# Designing a nanobody against a lamprey galectin

The target is a galectin from lampreys (Petromyzontidae).

Target sequence: MGSLEVPYELPVADGVNFGWCLTVRGAILDNPTGFTLNLRTADGNIALHLNPRFQDGDAGRVVVLNSLLGDSWGSEERPGEFPFAAGEPFEVRLRCCEDVFRVEVNDVIPLCDFRHRAEASSITSVHISGDVSLSAVETS

Starting nanobody, numbered sequentially along the chain: QVQLQESGGGLVQPGGSLRLSCAASGDISRFEESGWYRQSPGKQRELVATIFSSGDTVHVYSVKGRFTISRENAKNAWYLQMNSLKPEDTGVYYCHALILREGSSWGQGTQVTVSS

Predicted starting complex, target first:
Amino acid sequence: MGSLEVPYELPVADGVNFGWCLTVRGAILDNPTGFTLNLRTADGNIALHLNPRFQDGDAGRVVVLNSLLGDSWGSEERPGEFPFAAGEPFEVRLRCCEDVFRVEVNDVIPLCDFRHRAEASSITSVHISGDVSLSAVETS
Amino acid sequence: QVQLQESGGGLVQPGGSLRLSCAASGDISRFEESGWYRQSPGKQRELVATIFSSGDTVHVYSVKGRFTISRENAKNAWYLQMNSLKPEDTGVYYCHALILREGSSWGQGTQVTVSS
């Protein structure tokens, strides 16, 4: 199987519920600025926005998580670890738990827990864009 | 707050073409996503197409090959060229902008009606 087209959209039938898991595998491109993984609701809102940024002003490399609800960004969460590297493969896993999405990178270390800000069942698609190539986008 | 205004909607026969324009009140080079959504009566708004700051585009499956999104940063505008229109394309079309760290903005909508 060759690379998936980026930007990538995966429809989510019947919403996201407890036990749902998204696995995204790919590689960071050379000379990246960043990439975005969004769990979107209908009408363009975002229940979970995951945005690794390879240059964020004086902060340098940072992973930012947020939501876009009511057309406004919520409070940013910045977990501190940056487990991505230019030109290197990665795996991101989002697991829907009762109170949080658990975000894991490269199998081993939880990056963070992101508390639910919208009903997970209202999520209708996964959208991935930015400076990555993708080899797999899978739900279970 | 950025203001968006659509134009170019109207009545067209099946197989026809329309070009929608979205004019923004501010500098669109900062917009992460510039896009078009549509809403049929009784349905939720749905994505039609988005162009990203990188120049990359996404078109939903039902419009691939028929619709083309484009963007002109110098004019603070983006466009949706709609060809081979079908009755199921009927709806109100909204332009949409996503601005990292500022949120999103919507236009007021333009009616597109495809009927014989």
């Amino acid at each position: 199987m060759g690379s998936l087209e980026v930007p990538y959209e995966l429809p989510v039938a019947d919403g996201v519920n407890f036990g749902w898991c998204l696995t995204v595998r790919g590689a960071i491109l050379d000379n990246p600025t960043g990439f975005t993984l969004n769990l979107r609701t209908a009408d363009g809102n975002i229940a979970l926005h995951l945005n690794p940024r390879f240059q964020d002003g004086d902060a340098g490399r940072v992973v930012v998580l947020n939501s876009l609800l009511g057309d406004s960004w919520g409070s940013e969460e910045r977990p501190g670890e940056f487990p991505f590297a230019a030109g290197e493969p990665f795996e991101v896993r989002l697991r829907c738990c009762e109170d949080v999405f658990r975000v894991e990178v490269n199998d081993v270390i939880p990056l963070c827990d992101f508390r639910h800000r919208a009903e997970a069942s209202s999520i209708t698609s996964v959208h991935i864009s930015g400076d990555v190539s993708l080899s797999a986008v899978e739900t279970s | 707050q950025v203001q968006l205004q659509e134009s170019g909607g109207g009545l067209v026969q099946p197989g026809g073409s329309l070009r929608l324009s979205c004019a923004a009140s501010g500098d669109i080079s900062r917009f992460e996503e510039s896009g078009w959504y549509r809403q049929s009566p009784g349905k939720q708004r749905e994505l039609v197409a988005t162009i990203f700051s990188s120049g990359d585009t996404v078109h939903v499956y039902s419009v691939k090959g028929r619709f083309t999104i484009s963007r002109e940063n110098a004019k603070n505008a983006w466009y949706l060229q709609m060809n081979s229109l079908k009755p199921e394309d009927t709806g109100v079309y909204y332009c949409h902008a996503l601005i990292l760290r500022e949120g999103s903005s919507w236009g007021q909508g333009t009616q597109v009606t495809v009927s014989s």

All structures and binding effects described here are predicted by computation, not measured.

## Mutant 1: R101->Y + G103->L

The starting nanobody is the first working design, the reference for judging each mutant. It has no reliable position on the target, so its CDR3 residues R101 and G103 have no known partners. With tyrosine and leucine in their places, predicted binding is weaker. The placement stays uncertain, leaving no contacts to explain the loss, and both swaps are dropped.

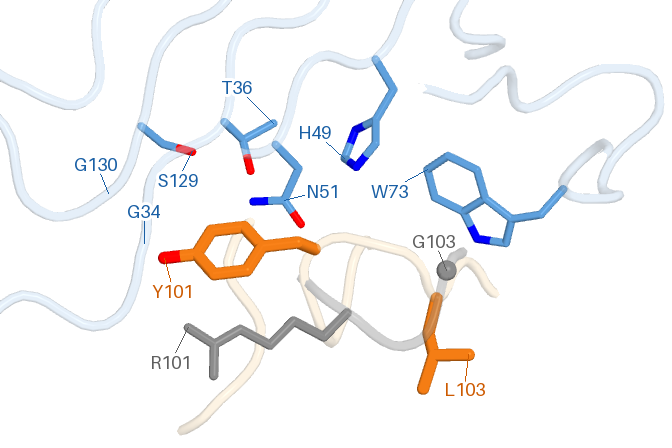
R101->Y + G103->L near target H49, N51 and W73, with the old binder laid onto the new pose, old side chains gray, new ones orange and target residues blue. Only one of the repeated predictions is pictured each time, with dashes for its possible hydrogen bonds; a bond that most other predictions lack is treated as absent in the text.

## Mutant 2: F52->Y + L98->N

These swaps add a hydroxyl to F52 in CDR2 and put a polar amide in place of L98 in CDR3. Neither original residue has an established contact. Predicted affinity is lower. With the binding mode still unresolved, neither swap can be singled out, and the working design stands.

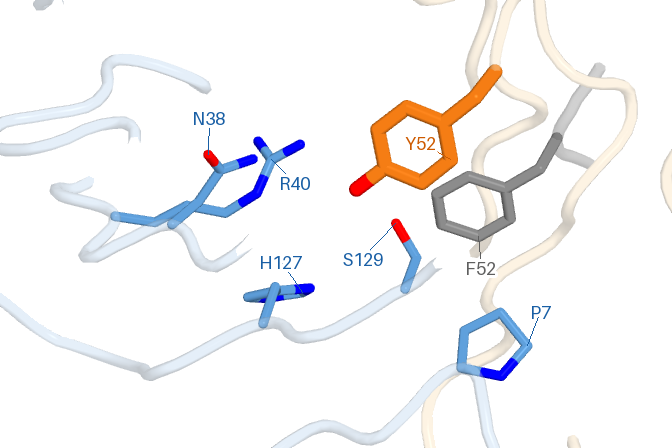
F52->Y with target P7, N38, R40, H127 and S129.

## Mutant 3: L100->E + G103->R

Opposite charges enter CDR3 at L100 and G103, whose partners are also unknown. The mutant is expected to be a weaker binder. Again no dependable complex emerges to show why, and it is set aside.

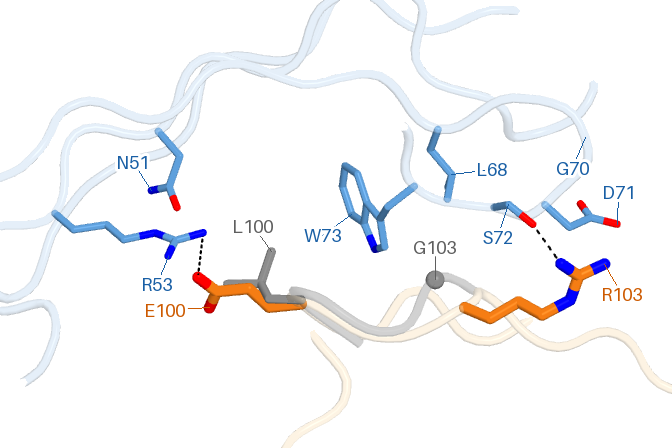
L100->E + G103->R with target R53, L68, D71 and W73.

## Mutant 4: F52->Y + S104->A

The CDR2 tyrosine returns, now paired with removal of the serine hydroxyl at CDR3 position 104. Neither old residue has a defined contact. The result is a large predicted gain, and this becomes the working design.

A credible interface appears. Y52 rests against target P7 and S129, while A104 lies against target D71 and forms a backbone-to-backbone hydrogen bond with it. Aromatic rings often sit well on proline, and alanine may suit a close backbone approach. Y52 was not enough in mutant 2, so either alanine helps here or N98 hurt there, or both.

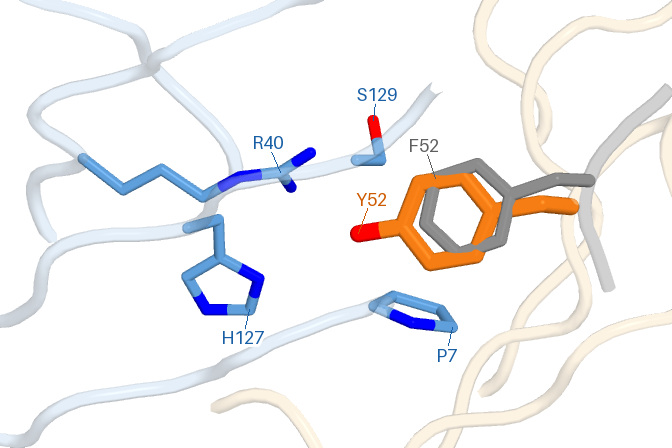
F52->Y with target P7, R40, H127 and S129.

## Mutant 5: L100->F + G103->H

Rings replace two CDR3 residues at the fringe of the interface: L100 grazes target W73, and G103 brushes target L68, D71 and W73. Predicted binding is much weaker, so the swaps are rejected. The nanobody no longer docks convincingly. The loop may lack room for the rings, or may need glycine's flexibility.

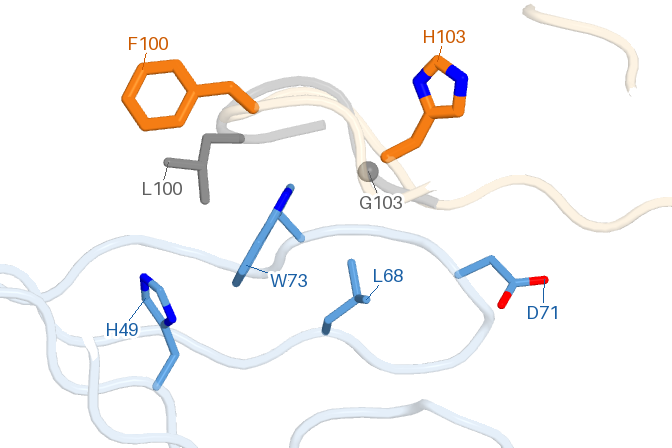
L100->F + G103->H with target H49, L68, D71 and W73.

## Mutant 6: Y52->Q + L98->S

Y52 covers target P7 and S129, and L98 nestles against target L68 and W73. Replacing both with smaller polar residues brings a large predicted loss. The placement becomes unreliable, plausibly because nonpolar contact is stripped from both patches at once. Tyrosine and leucine stay.

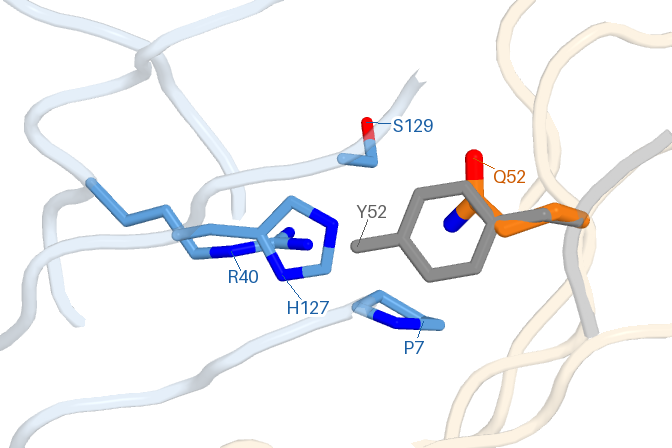
Y52->Q with target P7, R40, H127 and S129.

## Mutant 7: D56->P + E102->D

The binder's D56, in CDR2, leans on target P7, while E102 in CDR3 only skims target W73. With proline and aspartate there, predicted affinity is far lower, and neither is kept.

The new residues have the same partners, but framework R45 loses its packing and backbone-to-backbone hydrogen bond with target D43. A change in loop shape may shift the whole nanobody, though the local contacts do not explain the result.

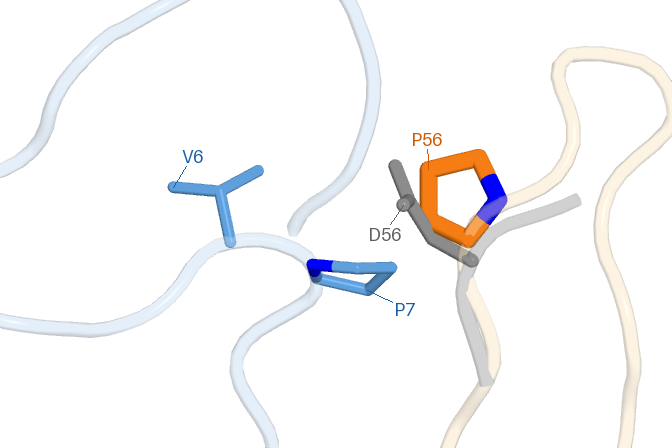
D56->P with target V6 and P7.

## Mutant 8: T57->S + V58->T

In CDR2, T57 makes glancing contact with target P7, and V58 sits against it. Both swaps make the loop more polar. Predicted binding is weaker, and the working design is unchanged.

S57 has no lasting partner. T58 still meets P7 and adds packing and a hydrogen bond to target E9, but framework Q44 leaves target A42, and R45 loses backbone hydrogen bonding to target D43. The new bond apparently does not repay these losses.

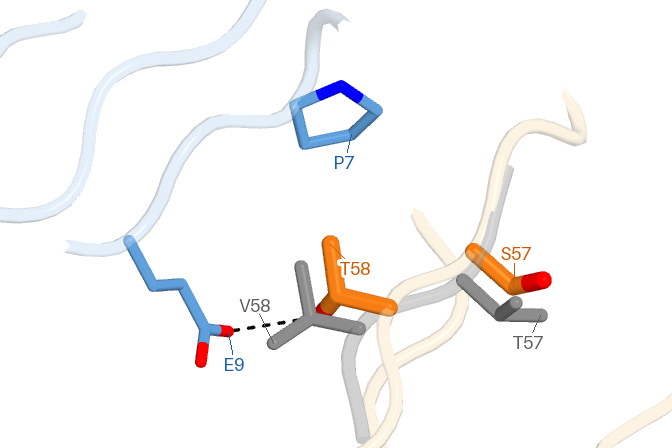
T57->S + V58->T with target P7 and E9.

## Mutant 9: T57->V + L98->Q

Valine replaces T57 at the edge of target P7, and glutamine replaces L98 against target L68 and W73. This is expected to be a much weaker binder and is discarded.

Both new residues keep the old partners. The likelier cost is pressing a polar amide against nonpolar side chains without a compensating hydrogen bond, although V57 may contribute.

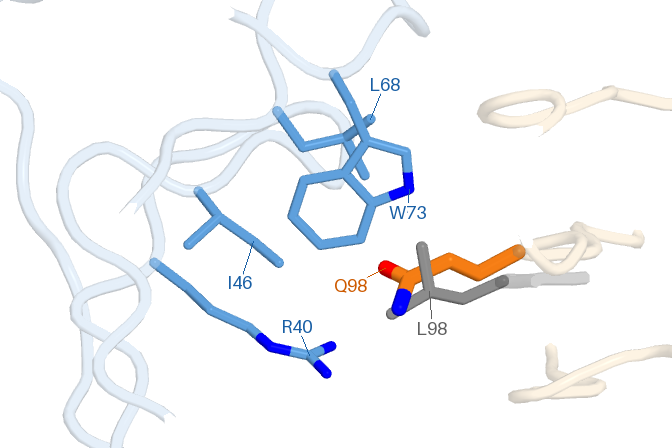
L98->Q with target R40, I46, L68 and W73.

## Mutant 10: Y52->N + L98->S

Asparagine takes the place of Y52 beside target P7 and S129, while serine again replaces L98 beside target L68 and W73. Predicted affinity falls sharply, and the swaps are dropped. As in mutant 6, no trustworthy binding mode remains. Both mutants contain S98, so they cannot separate its effect from that of losing the ring.

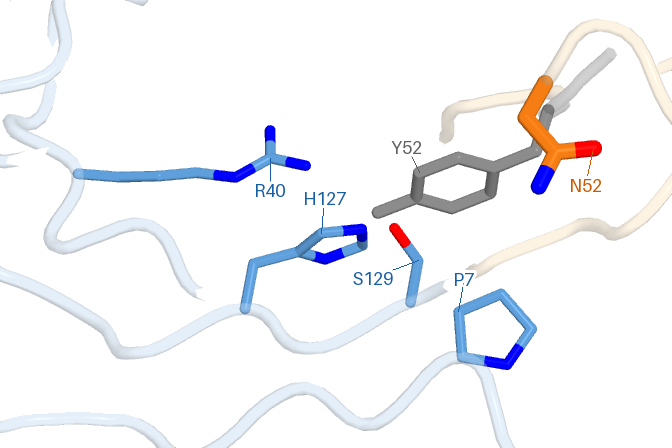
Y52->N with target P7, R40, H127 and S129.

## Mutant 11: R101->K + G103->F

CDR3 residue R101 forms a salt bridge with the target's D56 but also lies near the like-charged target R53. G103 lightly meets target L68, D71 and W73. Lysine and phenylalanine give a large predicted loss and are not retained.

The complex becomes ill defined. Lysine preserves the charge, so suspicion falls more on bulk at 103, though arginine's reach could also matter.

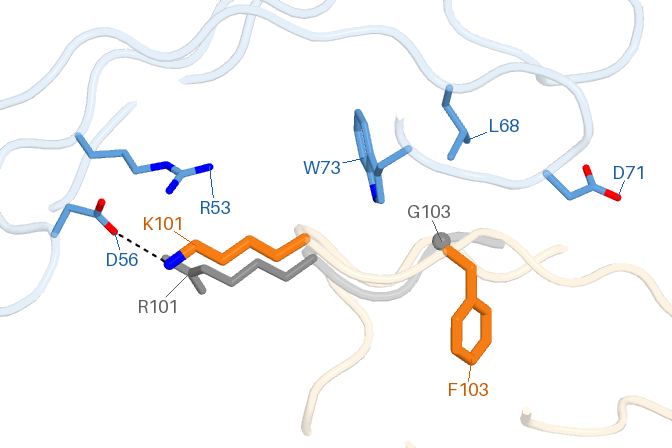
R101->K + G103->F with target R53, D56, L68, D71 and W73.

## Mutant 12: Y52->S + G103->N

One swap removes the ring of Y52 from target P7 and S129. The other gives G103 a side chain near target L68, D71 and W73. Predicted binding is far weaker, so the working design holds.

N103 meets target D71 and S72, hydrogen bonding to the latter. L98 also reaches target I46, and the backbone of E102 bonds to W73. However, S52 makes no stable contact, and R45 loses its packing and backbone bonds with target D43. The extra CDR3 contacts seem unable to replace those anchors.

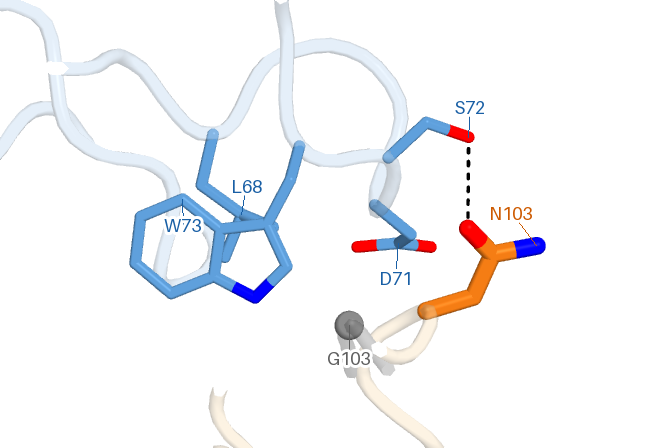
G103->N with target L68, D71, S72 and W73.

## Mutant 13: D56->Q + V58->L

The binder's D56 and V58 both lie against target P7. Glutamine removes a negative charge, and leucine lengthens a nonpolar side chain. Predicted affinity is higher, and both swaps enter the working design.

Q56 and L58 keep the P7 contact, and framework K64 gains a salt bridge with target E5. A neutral residue may better suit a segment carrying the acidic E5 and E9, and leucine may fit the proline more closely. Their separate contributions are unknown.

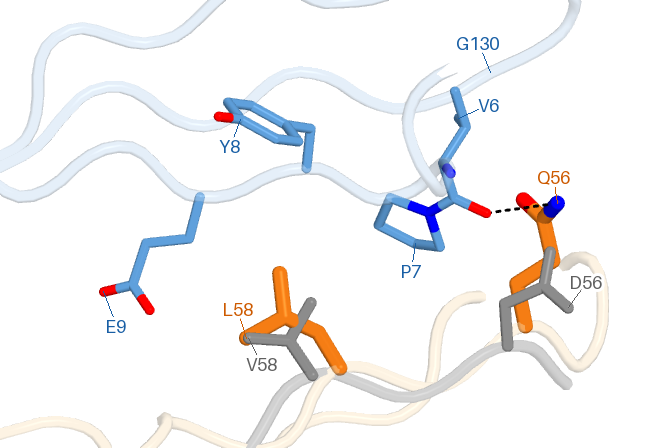
D56->Q + V58->L with target V6, P7, Y8, E9 and G130.

## Mutant 14: L58->I + A104->S

L58, against target P7, becomes its isomer isoleucine. A104, which contacts target D71 and bonds to its backbone, reverts to serine. The predicted loss is large, and both swaps are undone.

I58 touches P7 and target E9. S104 keeps the backbone bond and trades packing for another hydrogen bond to D71. Elsewhere, R45 loses its backbone bonding to target D43, and the bridge from K64 to target E5 breaks. Either swap may tilt the nanobody. The result is consistent with mutant 4 in favoring alanine at 104.

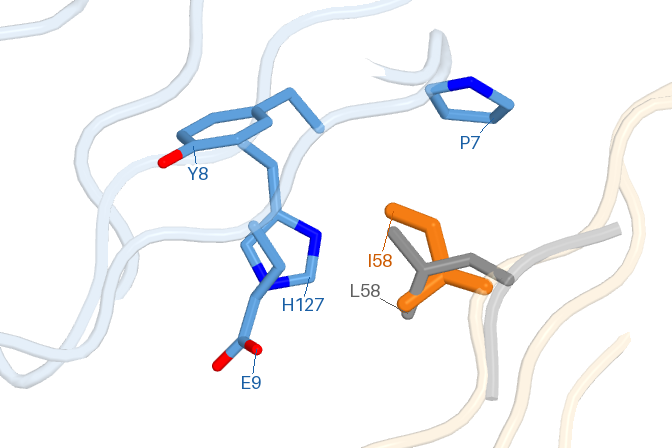
L58->I with target P7, Y8, E9 and H127.

## Mutant 15: I99->L + L100->P

In CDR3, the backbone of I99 hydrogen bonds to target W73, which L100 only brushes. With leucine and proline in these positions, predicted binding is stronger. This mutant becomes the working design.

L99 preserves the bond, and the backbone of P100 now bonds to W73 too. R101 no longer lies close to the like charges of target R53 and R78. Proline may hold the loop in a favorable shape, although L99 could share the credit.

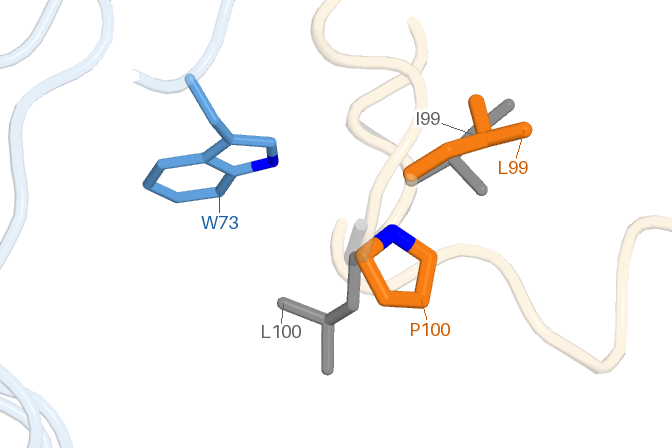
I99->L + L100->P with target W73.

## Mutant 16: L98->F + A104->G

L98 grows into an aromatic residue beside target L68 and W73, while A104 gives up its methyl group beside target D71. The mutant is expected to bind much more weakly and is rejected. Its position on the target is now doubtful. Phenylalanine may crowd the patch, or glycine may loosen the backbone that pairs with D71.

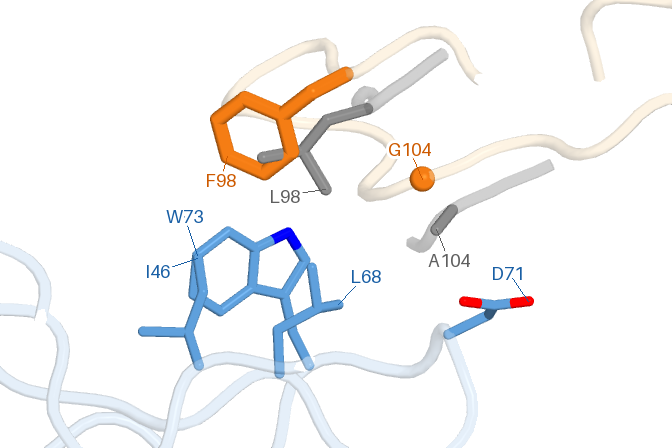
L98->F + A104->G with target I46, L68, D71 and W73.

## Mutant 17: L58->F + L98->V

L58 is enlarged at target P7, and L98 is shortened at target L68 and W73. Predicted affinity is essentially unchanged, so the working design keeps both leucines.

F58 extends across P7 to target E9 and H127, while V98 retains both partners. Each position may tolerate these nonpolar alternatives, or a gain at one may offset a loss at the other.

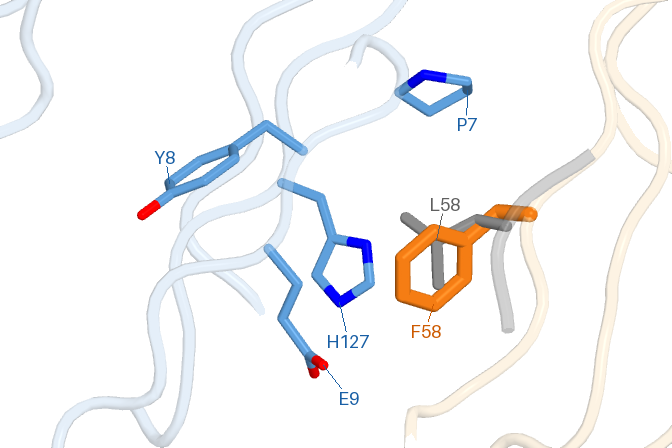
L58->F with target P7, Y8, E9 and H127.

## Mutant 18: Y52->R + L99->I

Arginine replaces Y52 at target P7 and S129, and L99, whose backbone bonds to target W73, returns to isoleucine. Predicted binding is much weaker, and neither swap is adopted.

R52 touches and hydrogen bonds to S129, but leaves P7 and brings positive charge close to target R40. I99 keeps its bond, yet P100 loses its own to W73, and Q44 parts from target A42. Repulsion and the missing ring are likely causes, though I99 may also alter the loop.

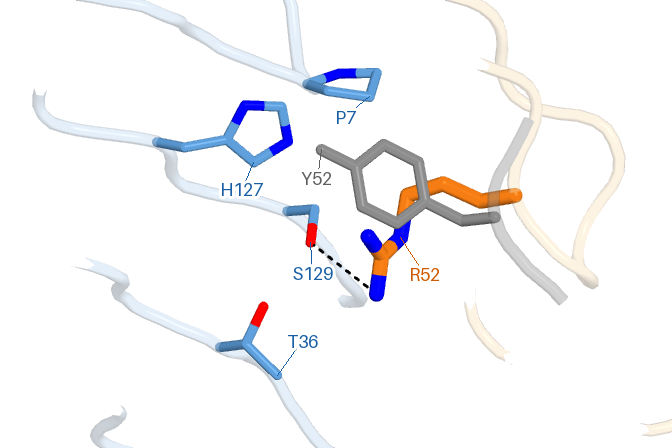
Y52->R with target P7, T36, H127 and S129.

## What the target favors

The best design is mutant 15, which carries F52->Y + D56->Q + V58->L + I99->L + L100->P + S104->A. Its predicted binding is far stronger than that of the starting nanobody, and its interface is modelled with confidence.

Final sequence: QVQLQESGGGLVQPGGSLRLSCAASGDISRFEESGWYRQSPGKQRELVATIYSSGQTLHVYSVKGRFTISRENAKNAWYLQMNSLKPEDTGVYYCHALLPREGASWGQGTQVTVSS

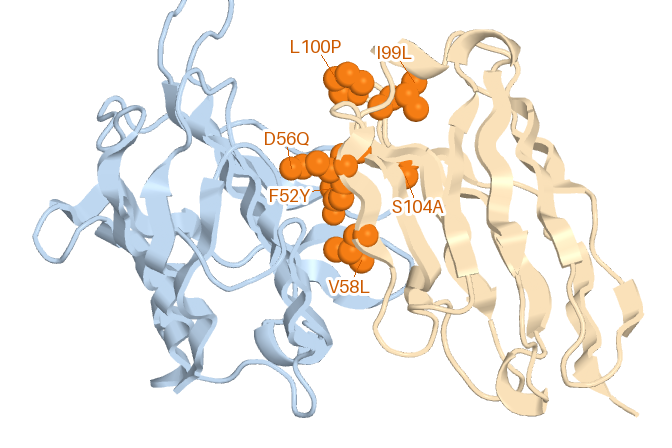
The final complex, with the target pale blue, the binder pale orange and side chains that differ from the start shown as orange spheres.

Because every mutant contains paired swaps, preferences at single positions are inferences. Around target P7, the predictions favor an aromatic Y52, a nonpolar residue such as L58, and a neutral Q56, which in the final complex also hydrogen bonds to the backbone of target G130.

At target L68 and W73, they favor a modest aliphatic side chain at binder position 98, leucine or perhaps valine. The rest of CDR3 works largely through its backbone: L99 and P100 bond to W73, and A104 to target D71. Glycine is preferred at 103 and alanine at 104.

Unchanged residues complete the interface. E33 in CDR1 and framework R45 and K64 form salt bridges with target R40, D43 and E5, respectively. Framework Y37 and Q44 meet target G44 and A42, and W106 lies against D43 while hydrogen bonding to D71.

The predictions disfavor polar residues at 98, added bulk at 103, and small or positively charged replacements for Y52. They also disfavor loop changes that gain a local hydrogen bond while pulling the backbone of R45 away from target D43.